# Substitutions in a minibinder designed against phosphoheptose isomerase

The target is phosphoheptose isomerase.

Target sequence: MKQKIANTIRESIAVKEAICQDEQLLNTIQQVAETITHSLQTDNKILFCGNGGSAADAQHLAAEFSGRFYKDRTPLYAEALHCNTSYMTAVGNDYGYDQVYARILQGIGKPGDVLVAISTSGNSVNILEAIKTAKEKGMIVVSMTGSTGGKMKEGSDFLINIPSTDTPRIQEAHITVGHIICEIVENNLFG

Starting binder sequence: GERYRLTPAEQRDLALAMRFLRRAANGDPDSLRPALALFRVLRVRYEEWRSGRDPRRRRRRRR

Computed backbone of the complex, before any changes:
């Protein structure tokens, strides 16, 4: 049992080590941080969406911007798209769960806003619909996914594809990269 | 008559797009994608203005 626990932790470490060796992915992460910094400086907002554990990631990362991360600083305009449960149940019931993220973006998405779309498979339909709508609204799309990229590759301006196909390992890396982006953006704006 | 002018925010979008484009020309081809994303932002804003959906244009002339 203890050996199985250690091995699982080592799998998570191995994913992060592979990220460190991927110069193209590191460059993408840097470019995402630059782009988010720019959007927040130009009166734009950062919106996050995901499903299940990736909805928790969306809400978590949005709070790091809108509340604080390391620095005591003014709030930044960031929000996760699933947090109004009345909205989620109404739109899910009336238009289908595939449309819950796309429909809110039709109302609140503006040119230069950033969508951070999170799907470990890259194939979640409500995330793909959100990406399509974001592009039509002139938003910049940052996709966080697994190694294959799935269908998210099309439509993404930035693809953060974690080198794993195992959902828990991907989500551990997503939050790690998300925190790194938050730290860089905070330092760029307030440092 | 009405003339489209880049706002200060849109001028900053253009400046960043040009910086990414220069990086792409200087051996970082991955920088082309963010440059193109910012040009799409600018294009969508121009099309909104041209079609009469931009609040700046509506605010000036509409009741």

All structures and outcomes described here are predictions from a model, and none has been checked by experiment.

## D28Y and R45H

The first variant makes two substitutions in the starting design, which serves as the parent until a variant improves on it. D28Y replaces a binder loop residue that grazes target Asn27 and Gln31, and R45H replaces a helix 2 residue in marginal contact with target Pro111.

The variant is less likely to bind, by the model, and is set aside. It has no reliably predicted position on the target. The faint original contacts do not explain the loss, and neither substitution can be singled out.

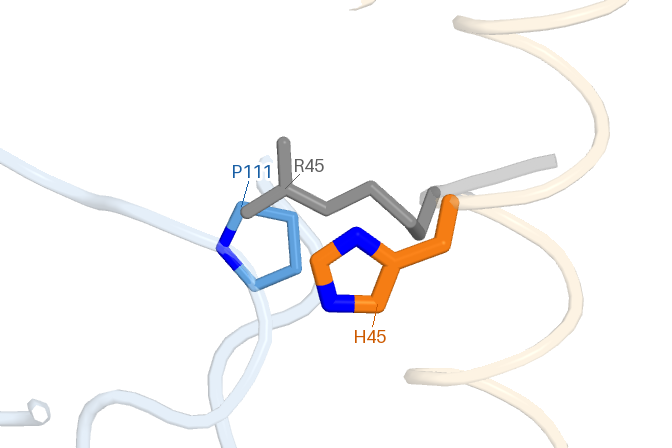
R45H beside target Pro111, with the old side chain in gray, the new one in orange and the target in blue. Only one of the repeated predictions is pictured each time, with dashes for its possible hydrogen bonds; only those that persist from model to model count as bonds in the text.

## R40K and V44Q

Both substitutions lie in binder helix 2. Arg40 forms a salt bridge with target Asp157, hydrogen-bonds to the backbone of target Met139 and rests against target Lys135 despite their like charges. Binder Val44 sits against target Gly138.

Computed binding goes down sharply, and the parent is kept. The model cannot place the variant with confidence. Lysine retains the charge but lacks arginine's branched hydrogen-bonding group, while glutamine is longer and more polar than valine, so either change could disturb the fit.

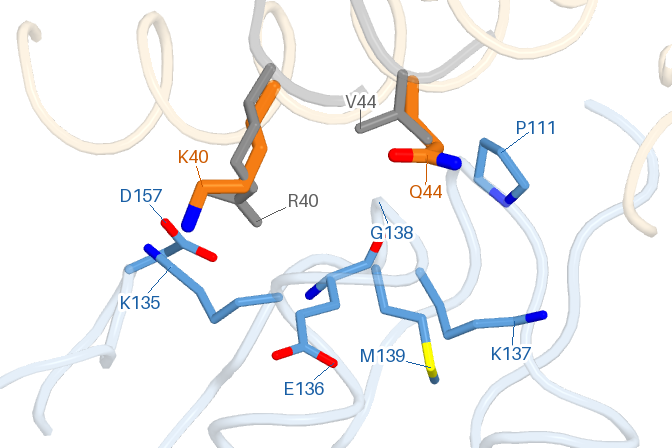
R40K and V44Q, overlaid on the parent's pose, near target Pro111, Lys135, Gly138, Met139 and Asp157.

## R33N and P34T

Early in binder helix 2, Arg33 hydrogen-bonds to the backbone of target Ser156 and lies against target Asp157. Its neighbor Pro34 contacts target Phe158.

With both replaced, the variant comes out far behind in the prediction and is dropped. No dependable bound arrangement emerges. Asparagine may be too short to reach the target loop, or threonine may alter the start of the helix, but the two effects cannot be separated here.

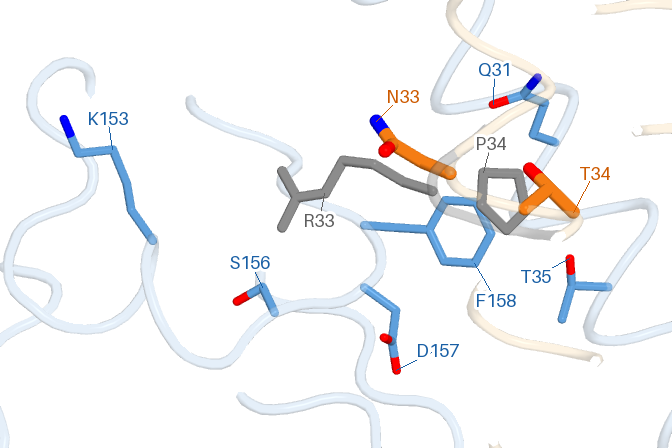
R33N and P34T with target residues including Ser156, Asp157 and Phe158.

## F20I and R23N

These substitutions alter two residues of binder helix 1 that meet target Glu34. Phe20 lies against it, and Arg23 forms a salt bridge with it.

Predicted affinity is much lower, so the parent stands. The variant's placement is too uncertain to assign contacts. Neutral asparagine cannot form the salt bridge and isoleucine lacks the broad aromatic face, and either loss may contribute.

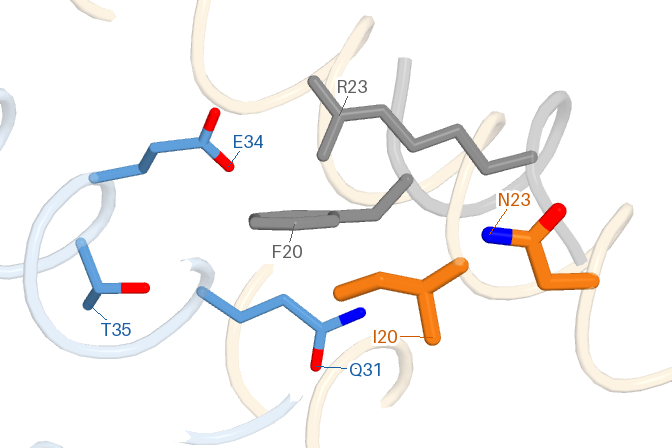
F20I and R23N opposite target Gln31, Glu34 and Thr35.

## V44A and E48P

Toward the end of binder helix 2, Val44 contacts target Gly138, while Glu48 only brushes target Pro111.

Substituting both is predicted to impair binding, and the pair is not retained. The model settles on no trustworthy complex. Alanine offers less packing surface, and proline lacks the amide hydrogen used in helical hydrogen bonding, so both are plausible causes.

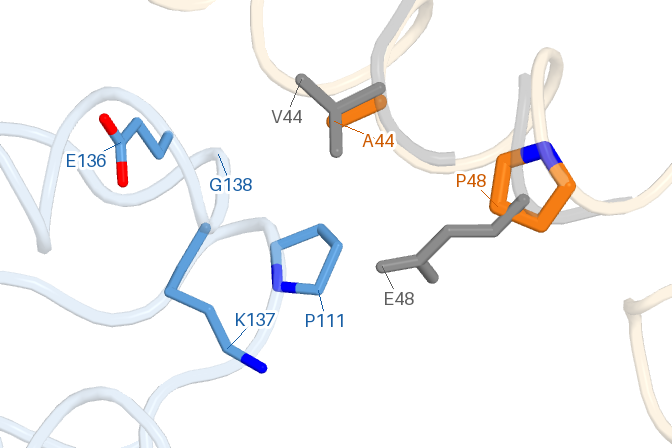
V44A and E48P near target Pro111, Glu136, Lys137 and Gly138.

## D13T

Asp13, in binder helix 1, hydrogen-bonds to target His38. D13T replaces its carboxylate with a small, neutral side chain.

This variant is more likely to bind, by the model, and becomes the parent. Thr13 also hydrogen-bonds to target His38. Elsewhere, binder Arg12 loses its packing against target Thr42, and binder Arg33 loses its bond to the backbone of target Ser156. The contacts alone do not account for the gain. One possibility is that a neutral residue costs less than a charged one to withdraw from water at this site.

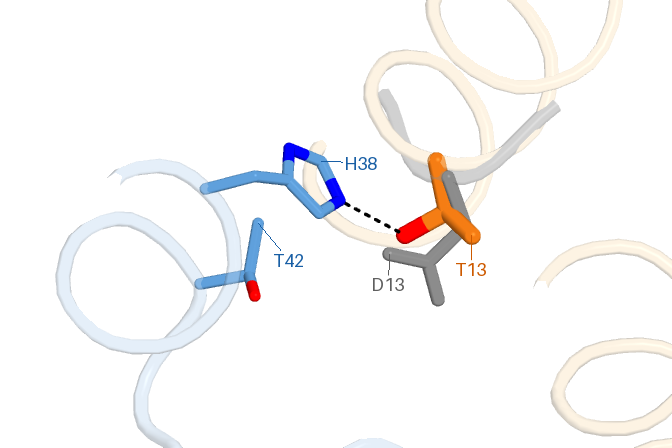
D13T beside target His38 and Thr42.

## P34Y and V41Q

In binder helix 2, Pro34 rests on target Phe158, and Val41 fits against a largely nonpolar patch formed by target Pro111, Gly112 and Ile140. Both substitutions introduce larger side chains.

Computed binding is essentially unchanged, and the parent is kept. Tyr34 contacts target Gln31, Asp157 and Phe158, while Gln41 keeps target Pro111 and Gly112 but loses Ile140. Binder Leu38 now meets target Ile140, and binder Val44 reaches target Lys137. Binder Arg23 trades its salt bridge with target Glu34 for a hydrogen bond to target Gln31, and binder Phe20 and Asp30 lose their packing against target Glu34 and Gln24, respectively. The gains and losses may roughly cancel.

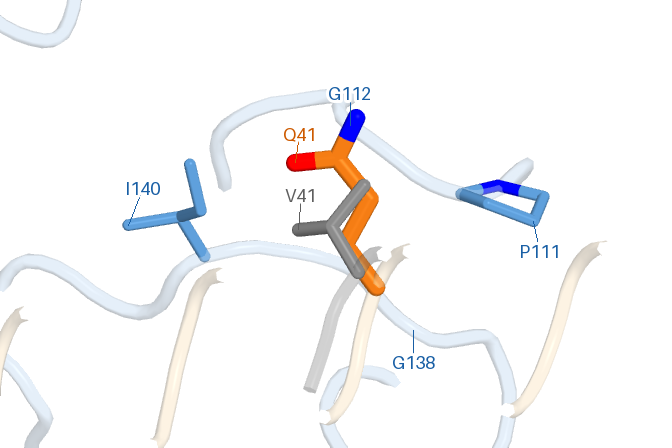
V41Q with target Pro111, Gly112, Gly138 and Ile140.

## R12S and R53K

In the parent, Arg12 of helix 1 makes only glancing contact with target His38, Gln41 and Thr42. Arg53, in a binder loop, has no persistent contact with the target.

The variant comes out ahead in the prediction, and both substitutions are carried forward. Ser12 hydrogen-bonds to target His38 through its backbone and side chain, and binder Arg33 regains its bond to the backbone of target Ser156. Lys53 still finds no steady partner. A short hydroxyl side chain suited to the histidine is the likelier explanation, although no variant isolates it.

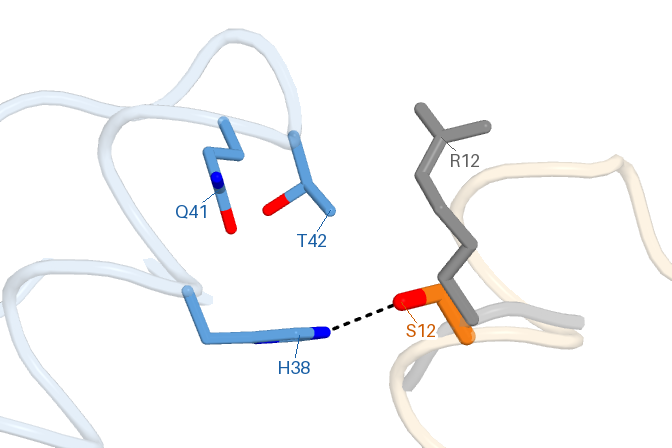
R12S near target His38, Gln41 and Thr42.

## R45Q

Arg45 of binder helix 2 lies against target Pro111 in the current parent. R45Q removes its charge and shortens it.

Predicted affinity stays about the same, and the substitution is not adopted. Gln45 makes the same contact, which suggests that packing against this proline does not require a positive charge.

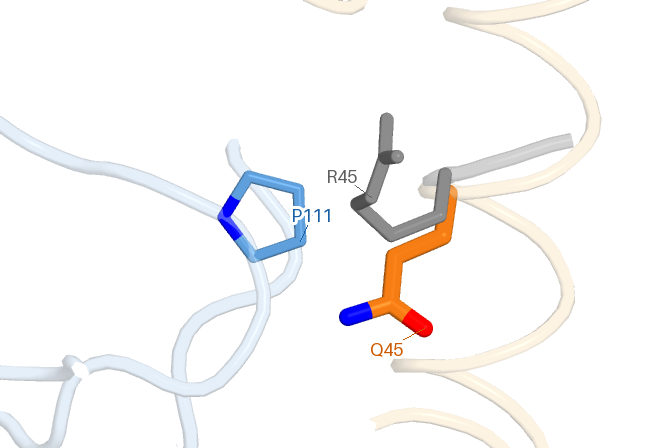
R45Q beside target Pro111.

## V41K

This substitution puts lysine in place of binder Val41, the helix 2 residue that covers target Pro111, Gly112 and Ile140.

By the model, the variant is far less likely to bind, and the parent remains. No bound position is predicted with confidence. Burying a charge against this nonpolar patch is probably costly. Neutral glutamine is tolerated here, at least alongside P34Y, which points to charge or length more than to polarity alone.

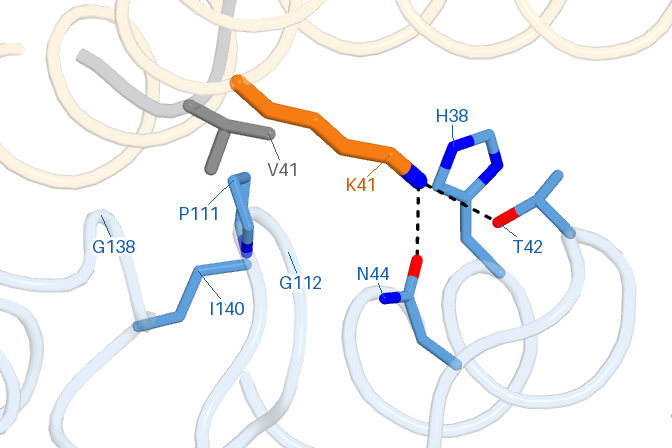
V41K among target residues including Pro111, Gly112 and Ile140.

## V44N

Binder Val44 contacts target Pro111 and Gly138 in the parent. V44N places a polar amide of similar size at this helix 2 position.

Computed binding goes down, and valine is retained. Asn44 touches the same target residues, so the contacts leave the result unexplained. A nonpolar side chain may simply be a better match for a surface made of proline and glycine.

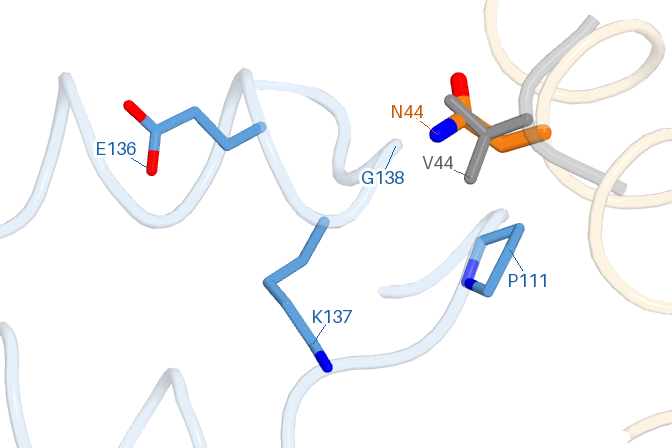
V44N near target Pro111, Glu136, Lys137 and Gly138.

## R40Q

Here binder Arg40 is replaced on its own. In the parent it pairs with target Asp157, bonds to the backbone of target Met139 and leans on target Lys135.

The substitution is predicted to impair binding and is discarded. Gln40 keeps only a slight contact with target Lys135. Binder Arg45 gains a hydrogen bond to the backbone of target Pro111, but binder Val44 and Glu48 lose their packing against target Gly138 and Pro111, respectively. Loss of the arginine's salt bridge and backbone bond probably outweighs any relief of repulsion from the target lysine.

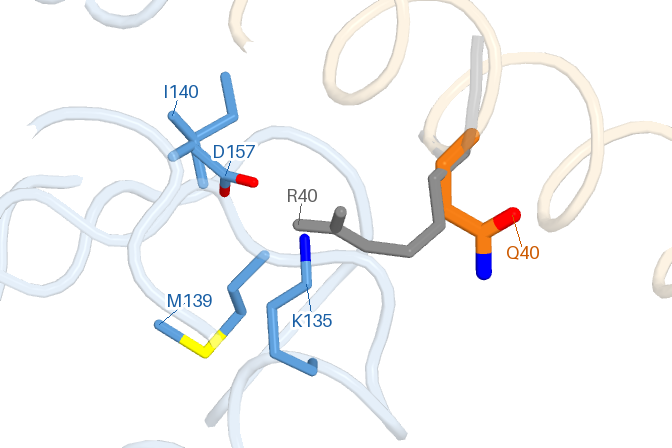
R40Q with target Lys135, Met139, Ile140 and Asp157.

## D30T

Asp30 lies in the binder loop just before helix 2 and contacts target Gln24. D30T exchanges its carboxylate for hydroxyl and methyl groups.

Predicted affinity is higher, and this variant becomes the parent. Thr30 keeps the contact with target Gln24 and adds hydrogen bonds to target Asn27 and Gln31. A hydroxyl can both donate and accept hydrogen bonds, which probably suits this amide-rich stretch of the target helix.

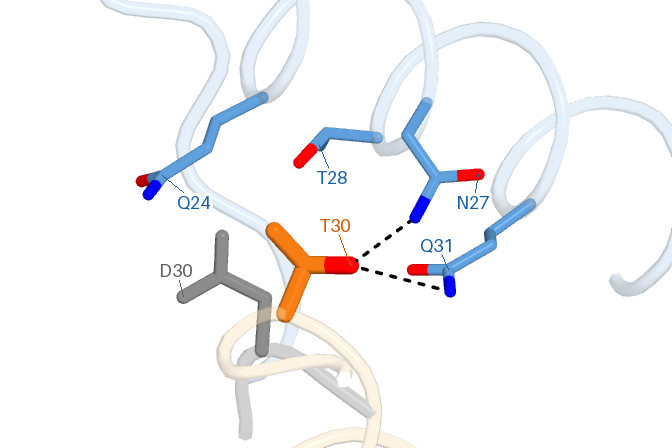
D30T beside target Gln24, Asn27, Thr28 and Gln31.

## T13V

Binder Thr13 now rests against target His38 and hydrogen-bonds to it through the binder backbone. T13V preserves the branched shape but removes the hydroxyl.

The variant comes out about level in the prediction, so threonine stays. Val13 still lies against the histidine, without the hydrogen bond. This supports the inference that the benefit of D13T comes from removing the carboxylate more than from adding a hydroxyl.

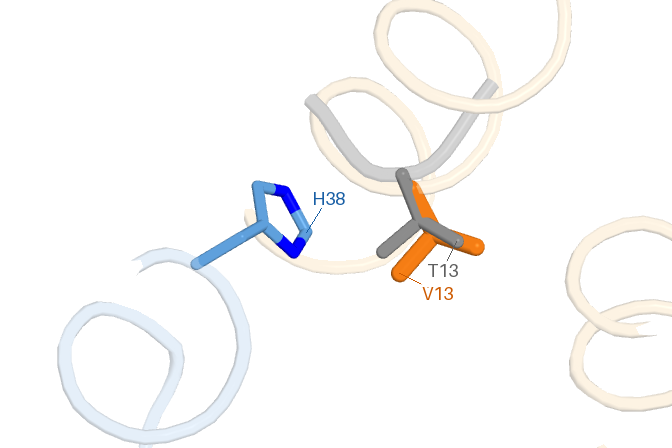
T13V beside target His38.

## R40Y

R40Y puts an aromatic ring in place of the binder arginine that engages target Lys135, Met139 and Asp157.

The variant comes out behind in the prediction, and the parent is unchanged. Tyr40 lies against target Gly138 and keeps none of the arginine's interactions, while binder Phe20 gains contact with target Glu34. As with glutamine, the missing salt bridge and backbone hydrogen bond are the likely cause.

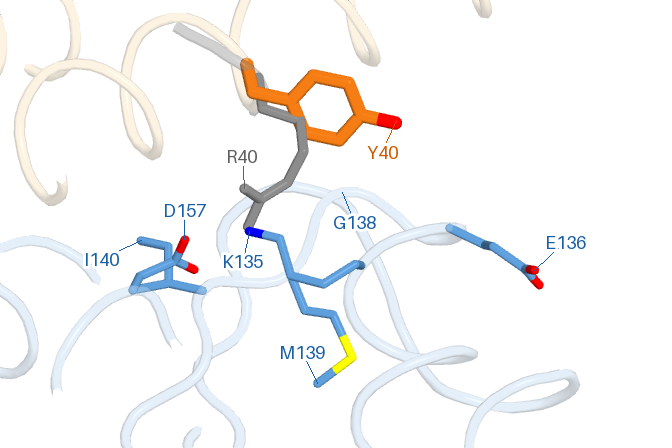
R40Y among target residues including Lys135, Gly138, Met139 and Asp157.

## F20H

In the current parent, Phe20 of helix 1 lies against target Gln31. F20H makes its ring smaller and more polar.

Predicted affinity is lower, and phenylalanine is kept. His20 only skims target Glu34. Binder Thr30 gains a backbone hydrogen bond to target Gln31, and binder Arg33 now contacts and bonds to target Thr28. At target His38, however, binder Ser12 loses a hydrogen bond, and binder Thr13 loses its backbone bond and packing. The phenyl ring may therefore help seat helix 1 as a whole.

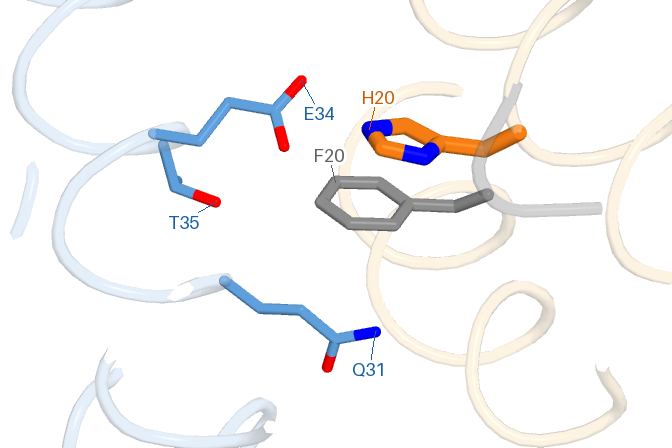
F20H opposite target Gln31, Glu34 and Thr35.

## T13Y

T13Y introduces a much larger side chain in place of binder Thr13, which contacts target His38 through packing and a backbone hydrogen bond.

Computed binding shows little change, and the parent is retained. Tyr13 lies against target His38 and Gly112, and hydrogen-bonds to target Ser39, Thr42, Asn44 and the Gly112 backbone. Binder Ala9 loses its contact with target Thr42. The added bonds bring no evident advantage, perhaps because they only replace bonds that these polar groups would make with water.

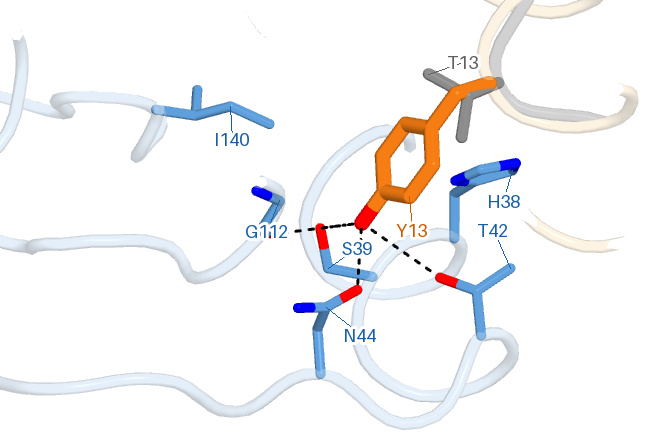
T13Y with target His38, Ser39, Thr42, Asn44, Gly112 and Ile140.

## The design with R12S, D13T, D30T and R53K

The best design overall carries these four substitutions and is far more likely to bind than the starting design, by the model.

Final binder sequence: GERYRLTPAEQSTLALAMRFLRRAANGDPTSLRPALALFRVLRVRYEEWRSGKDPRRRRRRRR

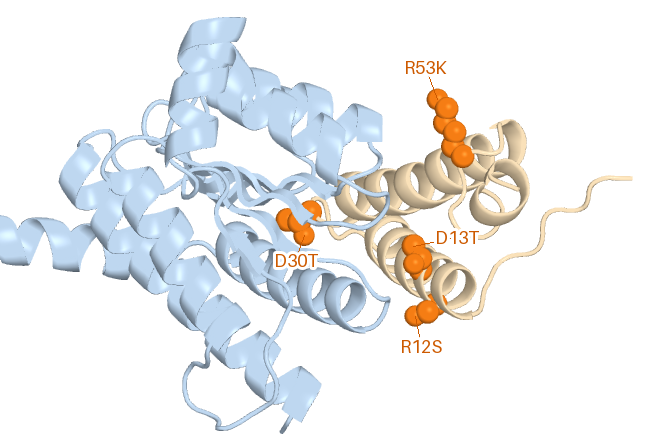
The whole final complex, with the target in pale blue, the binder in pale orange and the side chains that differ from the start as orange spheres.

## What the predictions favor against this target

Along the target helix from Gln24 to His38, the predictions favor neutral side chains at binder positions 12, 13 and 30. Thr30 bonds to target Asn27 and Gln31, and Ser12, tested only together with R53K, bonds to target His38. At position 13, threonine is preferred to aspartate, and valine or tyrosine serves about as well as threonine. Binder Phe20 is preferred to histidine. Binder Leu16, Arg19 and Arg23 surround target Glu34, the arginines forming salt bridges, although none of these is varied alone.

On helix 2, the predictions favor arginine at position 40, where it reaches target Asp157 and the Met139 backbone. Compact nonpolar residues suit positions 41 and 44, which face target Pro111, Gly112, Gly138 and Ile140. Binder Arg33 bonds to the backbone of target Lys153, Glu154 and Ser156 in the final model and may also help carry the interface, whereas position 45 accepts either arginine or glutamine.

The predictions disfavor lysine at binder position 41, asparagine at 44, and glutamine or tyrosine at 40. They also disfavor the pairs F20I with R23N, R33N with P34T, R40K with V44Q, D28Y with R45H, and V44A with E48P, without showing which member of each pair is responsible.